Researcher: The target is a redoxin domain-containing protein, with this sequence: MAVEVGDEAPDFTLVDEENVQVRLSDLRGRNVVLLFYPFDFSPVCTTELKEITRTRGRYDAAGAEVFGVSVDSWFTHRAFKRDEQLSARLLADFHPKGAVASRYGAYVDEAGFATRLTFVIDSKGIVRRKVVSSVPEARNAEEYLEALADCPL

The starting minibinder is: DRKLSREEVKRRVEEFLKREYPDNPEAQRMFRKYVKAHLDPEGELTESELEELKRLYKLVNNQ

Predicted complex (target, then binder):
């Protein structure tokens, strides 16, 4: 099932890197960036998540929470976030493996991980932007920030 | 499927990195962390688990 701009983002509940549940529908009132990526400690995703960390203030000013989503366990996420000092919360799409990524159209069955697909979701839960790159190529984070500028605070 | 000791994992990881990423210290650094994050509490990893991590890493880096 493909998720497109204008759709209500499919709800989910996943644990973050501290094993704390995050339900998307509980985040109404905030803008959300969901950044699907293959797995922790891969060089491209590390670069992307560090850039988000460096520019954290711009997401804060936009009233946005940024979540990375991968098939890694919350234990692996915690190590990754701590070791690379990342600001984003990291959600464990671990069991069933890639189920949330599949619902968003980001899961690659033959690879067993998610593609580089980002959704910018406004405070009412509506998808405002869909940003994609191929697996070896980083996404352009300015596209997220541009889309957020059009979302109400 | 045999469990590998920490020393065996480290040796195989270094052989893999030297072969596949000899001039890429960032990829080397990140893969070492990736493997370390996947060791069980006893510090072990099976041979097939390690081969899967190598396969995924080549795939995500287009190798």
């Amino acid at each position: 099932m493909a998720v497109e701009v204008g759709d209500e983002a499919p709800d989910f509940t996943l644990v973050d890197e501290e094993n704390v549940q995050v339900r998307l529908s509980d985040l109404r009132g905030r803008n959300v960036v969901l950044l699907f990526y293959p797995f922790d400690f891969s060089p491209v995703c590390t670069t992307e998540l560090k850039e988000i960390t460096r520019t954290r203030g711009r997401y804060d000013a936009a009233g946005a929470e940024v979540f990375g989503v991968s098939v890694d366990s919350w234990f692996t996420h915690r190590a990754f976030k701590r070791d690379e000092q990342l600001s984003a919360r990291l959600l464990a799409d671990f069991h069933p493996k890639g189920a949330v990524a599949s619902r968003y159209g980001a899961y690659v069955d033959e690879a067993g991980f998610a593609t580089r697909l980002t959704f910018v979701i406004d405070s009412k839960g509506i998808v405002r932007r869909k940003v994609v790159s191929s697996v070896p190529e980083a996404r352009n984070a300015e596209e997220y920030l541009e889309a957020l500028a059009d979302c109400p605070l | 499927d045999r469990k590998l000791s920490r020393e065996e994992v480290k040796r195989r990881v270094e052989e893999f990195l030297k072969r596949e990423y000899p001039d890429n210290p960032e990829a080397q650094r990140m893969f070492r962390k990736y493997v370390k994050a996947h060791l069980d509490p006893e510090g072990e990893l099976t041979e097939s688990e390690l081969e899967e991590l190598k396969r995924l890493y080549k795939l995500v880096n287009n190798q």

Modeller: All structures and outcomes here are computed, not measured by experiment.

Researcher: For the first trial, can you tell me whether mutating binder Pro41 to Gly damages the interface?

Modeller: No, binding is predicted to hold. Pro41 sits in a binder loop with no steady target contact, and glycine only grazes target Phe75. Binder Val60 also trades target Ser42 for Phe113, with no net benefit. The starting design remains the template, the best design so far.

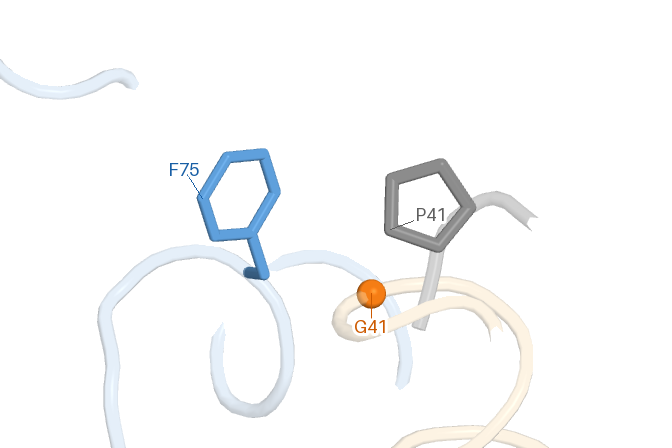
Binder Pro41 to Gly near target Phe75, with the old binder laid onto the new pose, the old side chain gray, the new residue orange and the target blue. These views use one predicted model apiece and draw its polar contacts as dashes; some don't hold up in repeat predictions, and the text doesn't count them.

Researcher: Would the Glu42 to Leu variant bind more weakly than the template, or more strongly?

Modeller: Probably neither; the predictions are roughly equal. Neither side chain at this binder loop position keeps contact with the target, so leucine seems to have nothing to bury itself against. Glu42 stays.

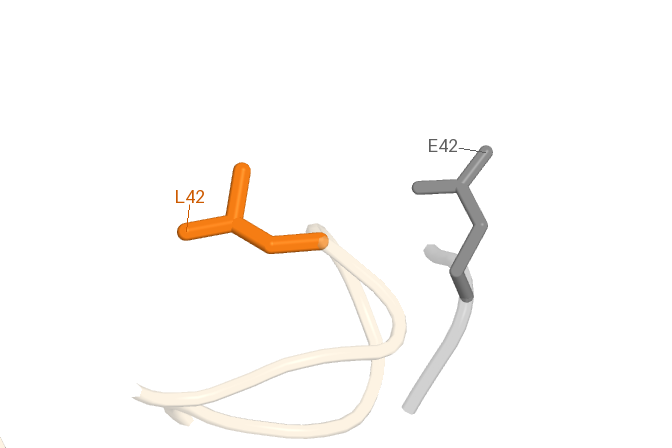
Binder Glu42 to Leu, with the old binder overlaid on the new pose and no target residue close enough to draw.

Researcher: Verdict on His38 to Thr?

Modeller: Predicted to be detrimental. His38, in the binder's second helix, only brushes target Thr76, yet the variant cannot be placed reliably on the target. That light contact hardly explains the loss, though threonine's branched side chain may suit the helix poorly. His38 stays.

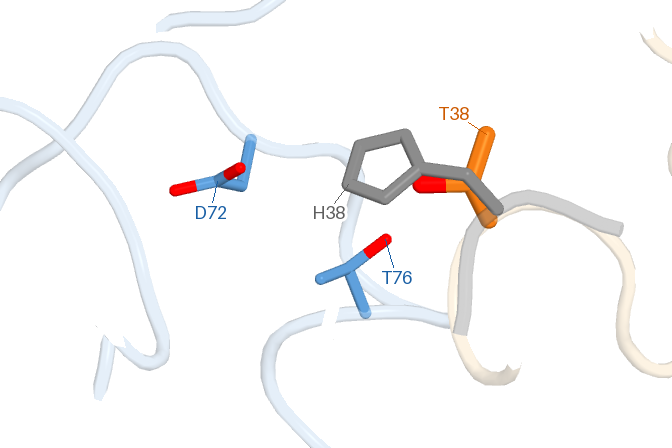
Binder His38 to Thr, with target Asp72 and Thr76.

Researcher: Does Met30 to Gln damage the interface?

Modeller: Yes, predicted binding suffers. Met30, also in the second helix, lies against target Phe41, Thr46 and Glu84. With glutamine, no dependable bound arrangement emerges. It is similar in length, so its polar amide is the likely problem beside the aromatic ring. The template is unchanged.

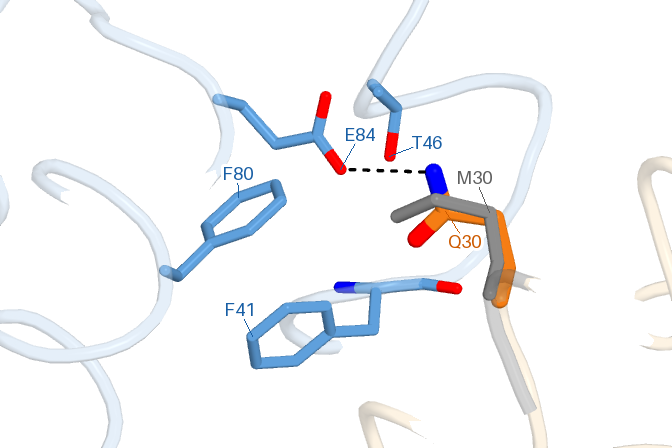
Binder Met30 to Gln, with target Phe41, Thr46, Phe80 and Glu84.

Researcher: Would Lys33 to Tyr make binding weaker or stronger?

Modeller: Much weaker, by prediction. From the second helix, Lys33 rests on target Phe41 and forms a salt bridge with target Glu84. Tyrosine leaves the binder's placement uncertain. It cannot supply the positive charge, and its rigid ring may not fit where the flexible chain lies. Lys33 stays.

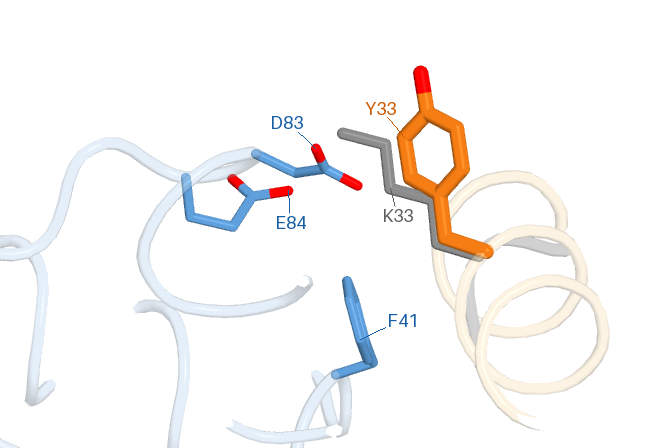
Binder Lys33 to Tyr, with target Phe41, Asp83 and Glu84.

Researcher: Your verdict on Met30 to Lys?

Modeller: Detrimental in the model, with no convincing docked position. Lysine might seem a good partner for target Glu84, but methionine also covers target Phe41 and Thr46, where burying a charge is probably costly. As with glutamine, the site appears to prefer a nonpolar group. The mutation is dropped.

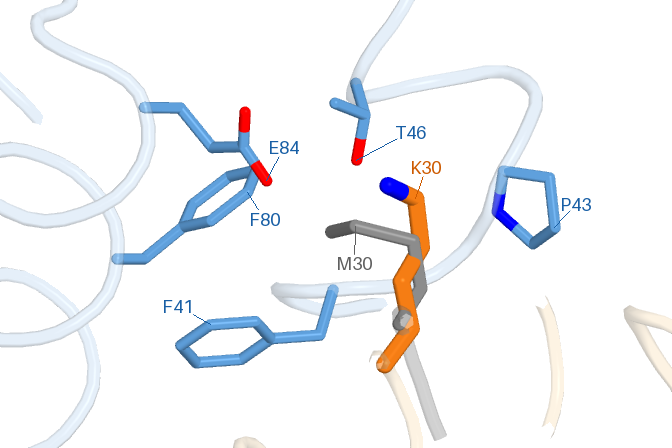
Binder Met30 to Lys, with target Phe41, Pro43, Thr46, Phe80 and Glu84.

Researcher: Can you tell me whether Leu59 to Ala harms the interface?

Modeller: No, it is expected to benefit binding. Leu59, in the binder's third helix, touches target Ala111 and Phe113, while alanine keeps only Phe113. Binder Val60 moves from target Ser42 to Phe113, though that shift brings no gain in the first trial. Perhaps the smaller side chain lets the helix settle more comfortably. Ala59 joins the template.

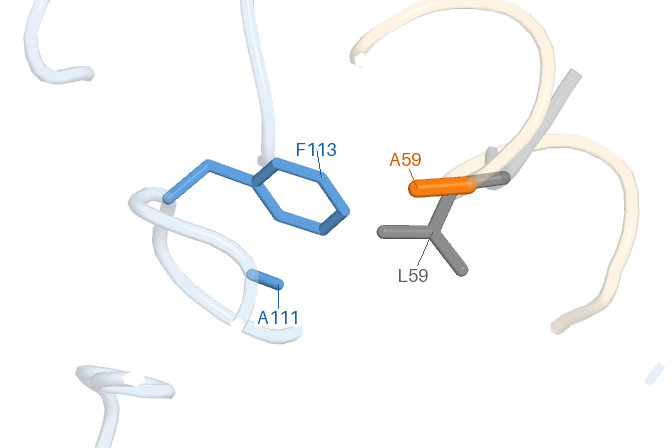
Binder Leu59 to Ala, with target Ala111 and Phe113.

Researcher: Would Glu49 to Gln bind more weakly or more strongly than this template?

Modeller: About equally, as computed. This third-helix position makes no lasting target contact with either residue, so its charge seems to matter little. The template keeps Glu49.

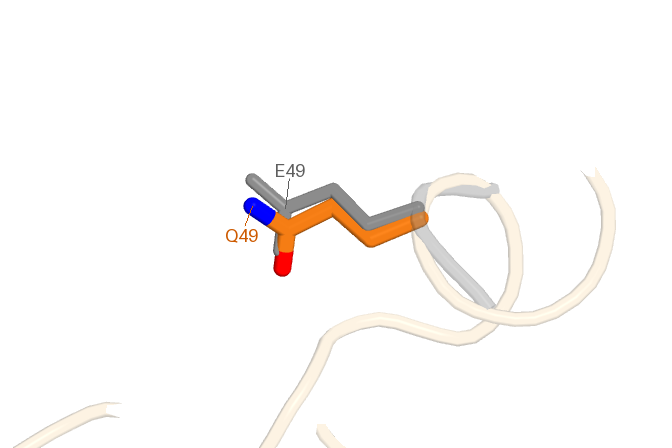
Binder Glu49 to Gln, with no target residue near enough to show.

Researcher: Verdict on Ala37 to Gly?

Modeller: Strongly detrimental to predicted binding. Ala37, in the second helix, lightly touches target Phe41, Thr76 and Ala79, and with glycine the complex becomes uncertain. Losing the methyl group may both leave a gap and loosen the helix. Ala37 stays.

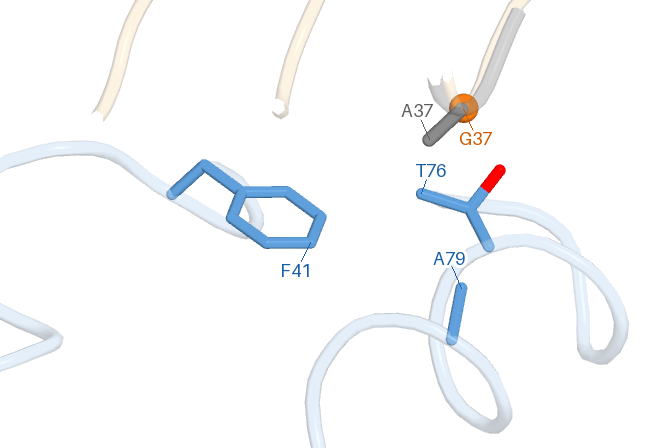
Binder Ala37 to Gly, with target Phe41, Thr76 and Ala79.

Researcher: Does Ala59 to Gly damage the interface?

Modeller: Yes, modelled binding suffers. Alanine's contact with target Phe113 disappears, and binder Tyr57 loses a hydrogen bond to the backbone of target Phe41. Since alanine beats both leucine and glycine, this position seems to need a small side chain that still reaches the target and supports the helix. Ala59 stays.

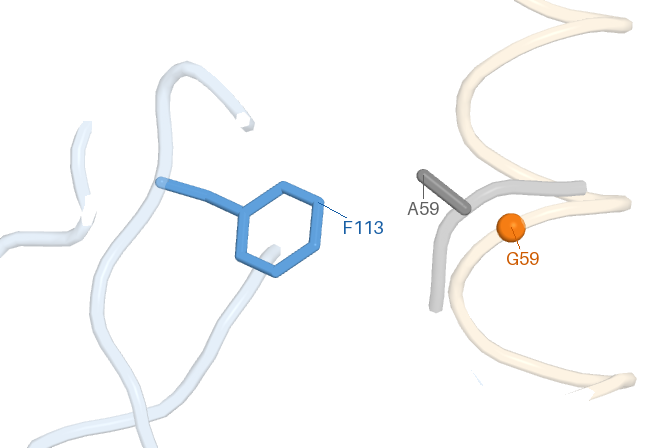
Binder Ala59 to Gly, with target Phe113.

Researcher: Would the Tyr34 to Asp variant be a weaker binder or a stronger one?

Modeller: Far weaker, the prediction says. Tyr34, in the second helix, packs against target Phe39 and Phe41, while the aspartate variant has no trustworthy binding mode. A short, charged group is probably a poor substitute for a broad ring against those hydrophobic side chains. Tyr34 stays.

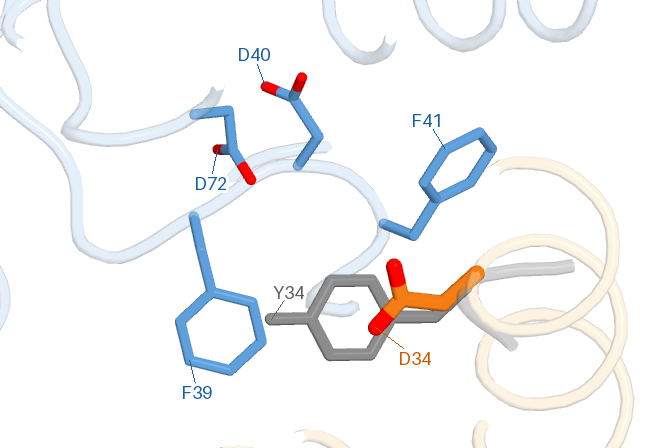
Binder Tyr34 to Asp, with target Phe39, Asp40, Phe41 and Asp72.

Researcher: What is the verdict on Tyr57 to Phe?

Modeller: Computed to be detrimental. Either ring reaches from the third helix to target Phe39 and Pro43, but phenylalanine lacks the hydroxyl and loses the hydrogen bond to the backbone of target Phe41. That probably explains the drop, which comes even though binder Val60 regains contact with target Ser42. Tyr57 stays.

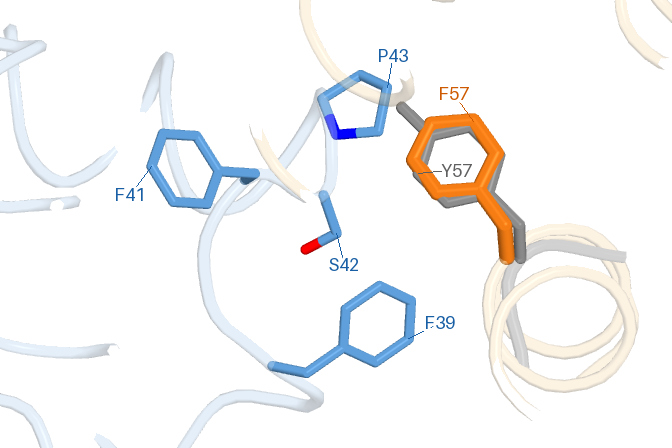
Binder Tyr57 to Phe, with target Phe39, Phe41, Ser42 and Pro43.

Researcher: Can you say whether Leu56 to Phe damages the interface?

Modeller: No, predicted binding improves. Both residues at this third-helix position sit against target Phe39 and Phe113. The partners are unchanged, so the contacts alone do not explain the gain, but a larger, aromatic side chain may fit those rings more fully. Phe56 joins Ala59 in the template.

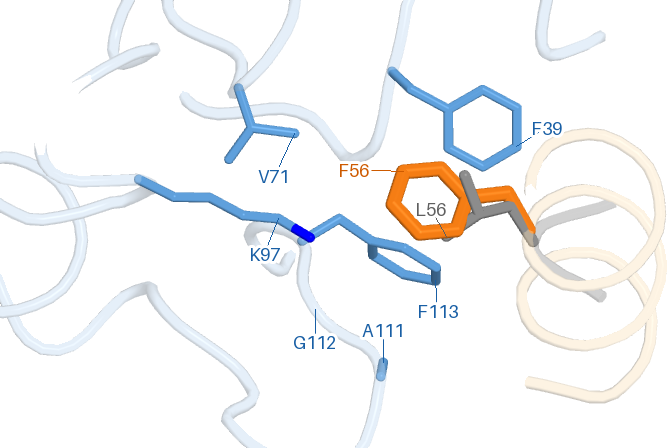
Binder Leu56 to Phe, with target Phe39, Val71, Lys97, Ala111, Gly112 and Phe113.

Researcher: On this template, would binder Pro41 to Gly weaken binding or strengthen it?

Modeller: Weaken it, according to the model. Glycine again skims target Phe75, where proline has no steady contact, and binder Ala37 now rests on target Thr76. Those contacts do not account for the loss, though a floppier loop might. A mutation that is neutral in one design can evidently be costly in another. Pro41 stays.

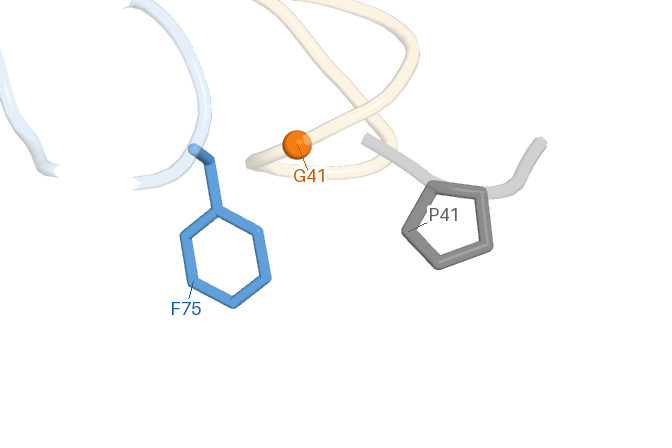
Binder Pro41 to Gly near target Phe75, with the old binder overlaid on the new pose.

Researcher: Verdict on Leu53 to Pro?

Modeller: Predicted to be severely detrimental. Neither residue holds a target contact, and binder Tyr34 even gains one with target Asp40. The likely cause lies within the binder: proline lacks the backbone amide hydrogen a helix needs, and could distort the third helix, which presents Phe56 and Tyr57. Leu53 stays.

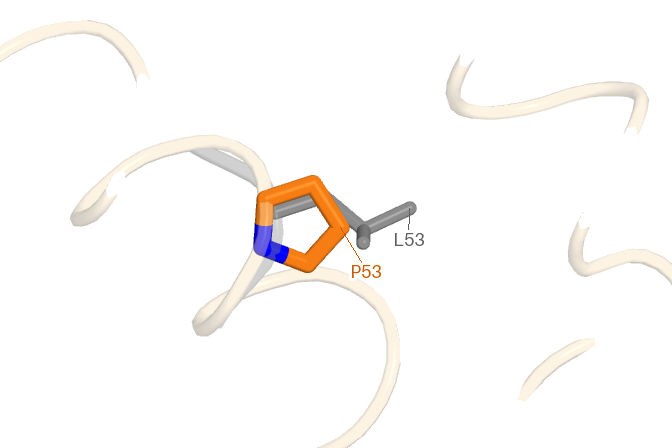
Binder Leu53 to Pro, with no target residue close enough to draw.

Researcher: Does Met30 to Leu harm the interface?

Modeller: No, binding is expected to benefit. Leucine keeps methionine's contacts with target Phe41 and Thr46, and exchanges target Glu84 for Pro43. A branched, nonpolar side chain plausibly suits this patch, consistent with the losses for glutamine and lysine. Leu30 enters the template.

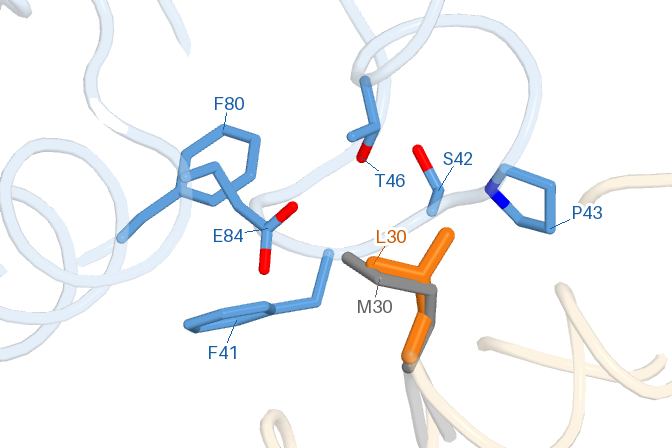
Binder Met30 to Leu, with target Phe41, Ser42, Pro43, Thr46, Phe80 and Glu84.

Researcher: Which design is best overall?

Modeller: The one combining Met30 to Leu, Leu56 to Phe and Leu59 to Ala. It is predicted to bind far better than the start, and its interface is modelled with confidence.

Its sequence is: DRKLSREEVKRRVEEFLKREYPDNPEAQRLFRKYVKAHLDPEGELTESELEELKRFYKAVNNQ

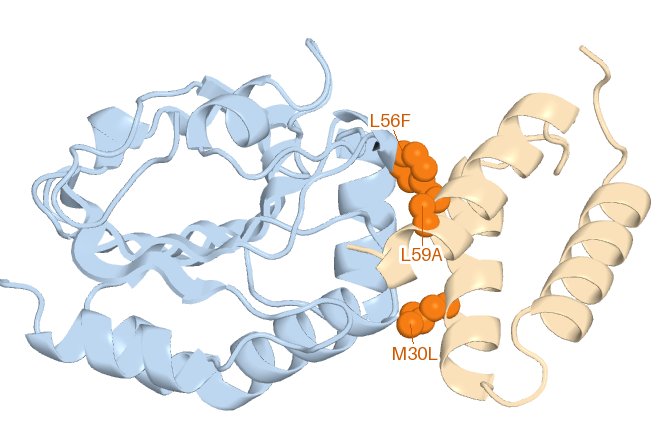
The whole final complex, with the target pale blue, the binder pale orange and the side chains that differ from the start as orange spheres.

Researcher: What does this target want from a binder?

Modeller: The predictions favor covering target Phe39, Phe41, Pro43 and Phe113 with hydrophobic side chains from two helices. In the binder's second helix, that means nonpolar Leu30 and aromatic Tyr34, with small Ala37 and His38 retained. Positive Lys33 pairs with target Glu84, as does binder Arg29, which is untested and also lies near the like charge of target Lys50.

In the third helix, they favor aromatic Phe56, small Ala59, and Tyr57 with its hydroxyl for the target backbone. Binder Val60, also untested, adds nonpolar packing.

They argue against polar or charged residues at binder position 30, a ring at 33, an acid at 34, threonine at 38, and glycine or proline at the helical positions tried, even away from the target. Changing the noncontacting binder residues Glu42 and Glu49 offers no predicted gain, and loop Pro41 is best kept.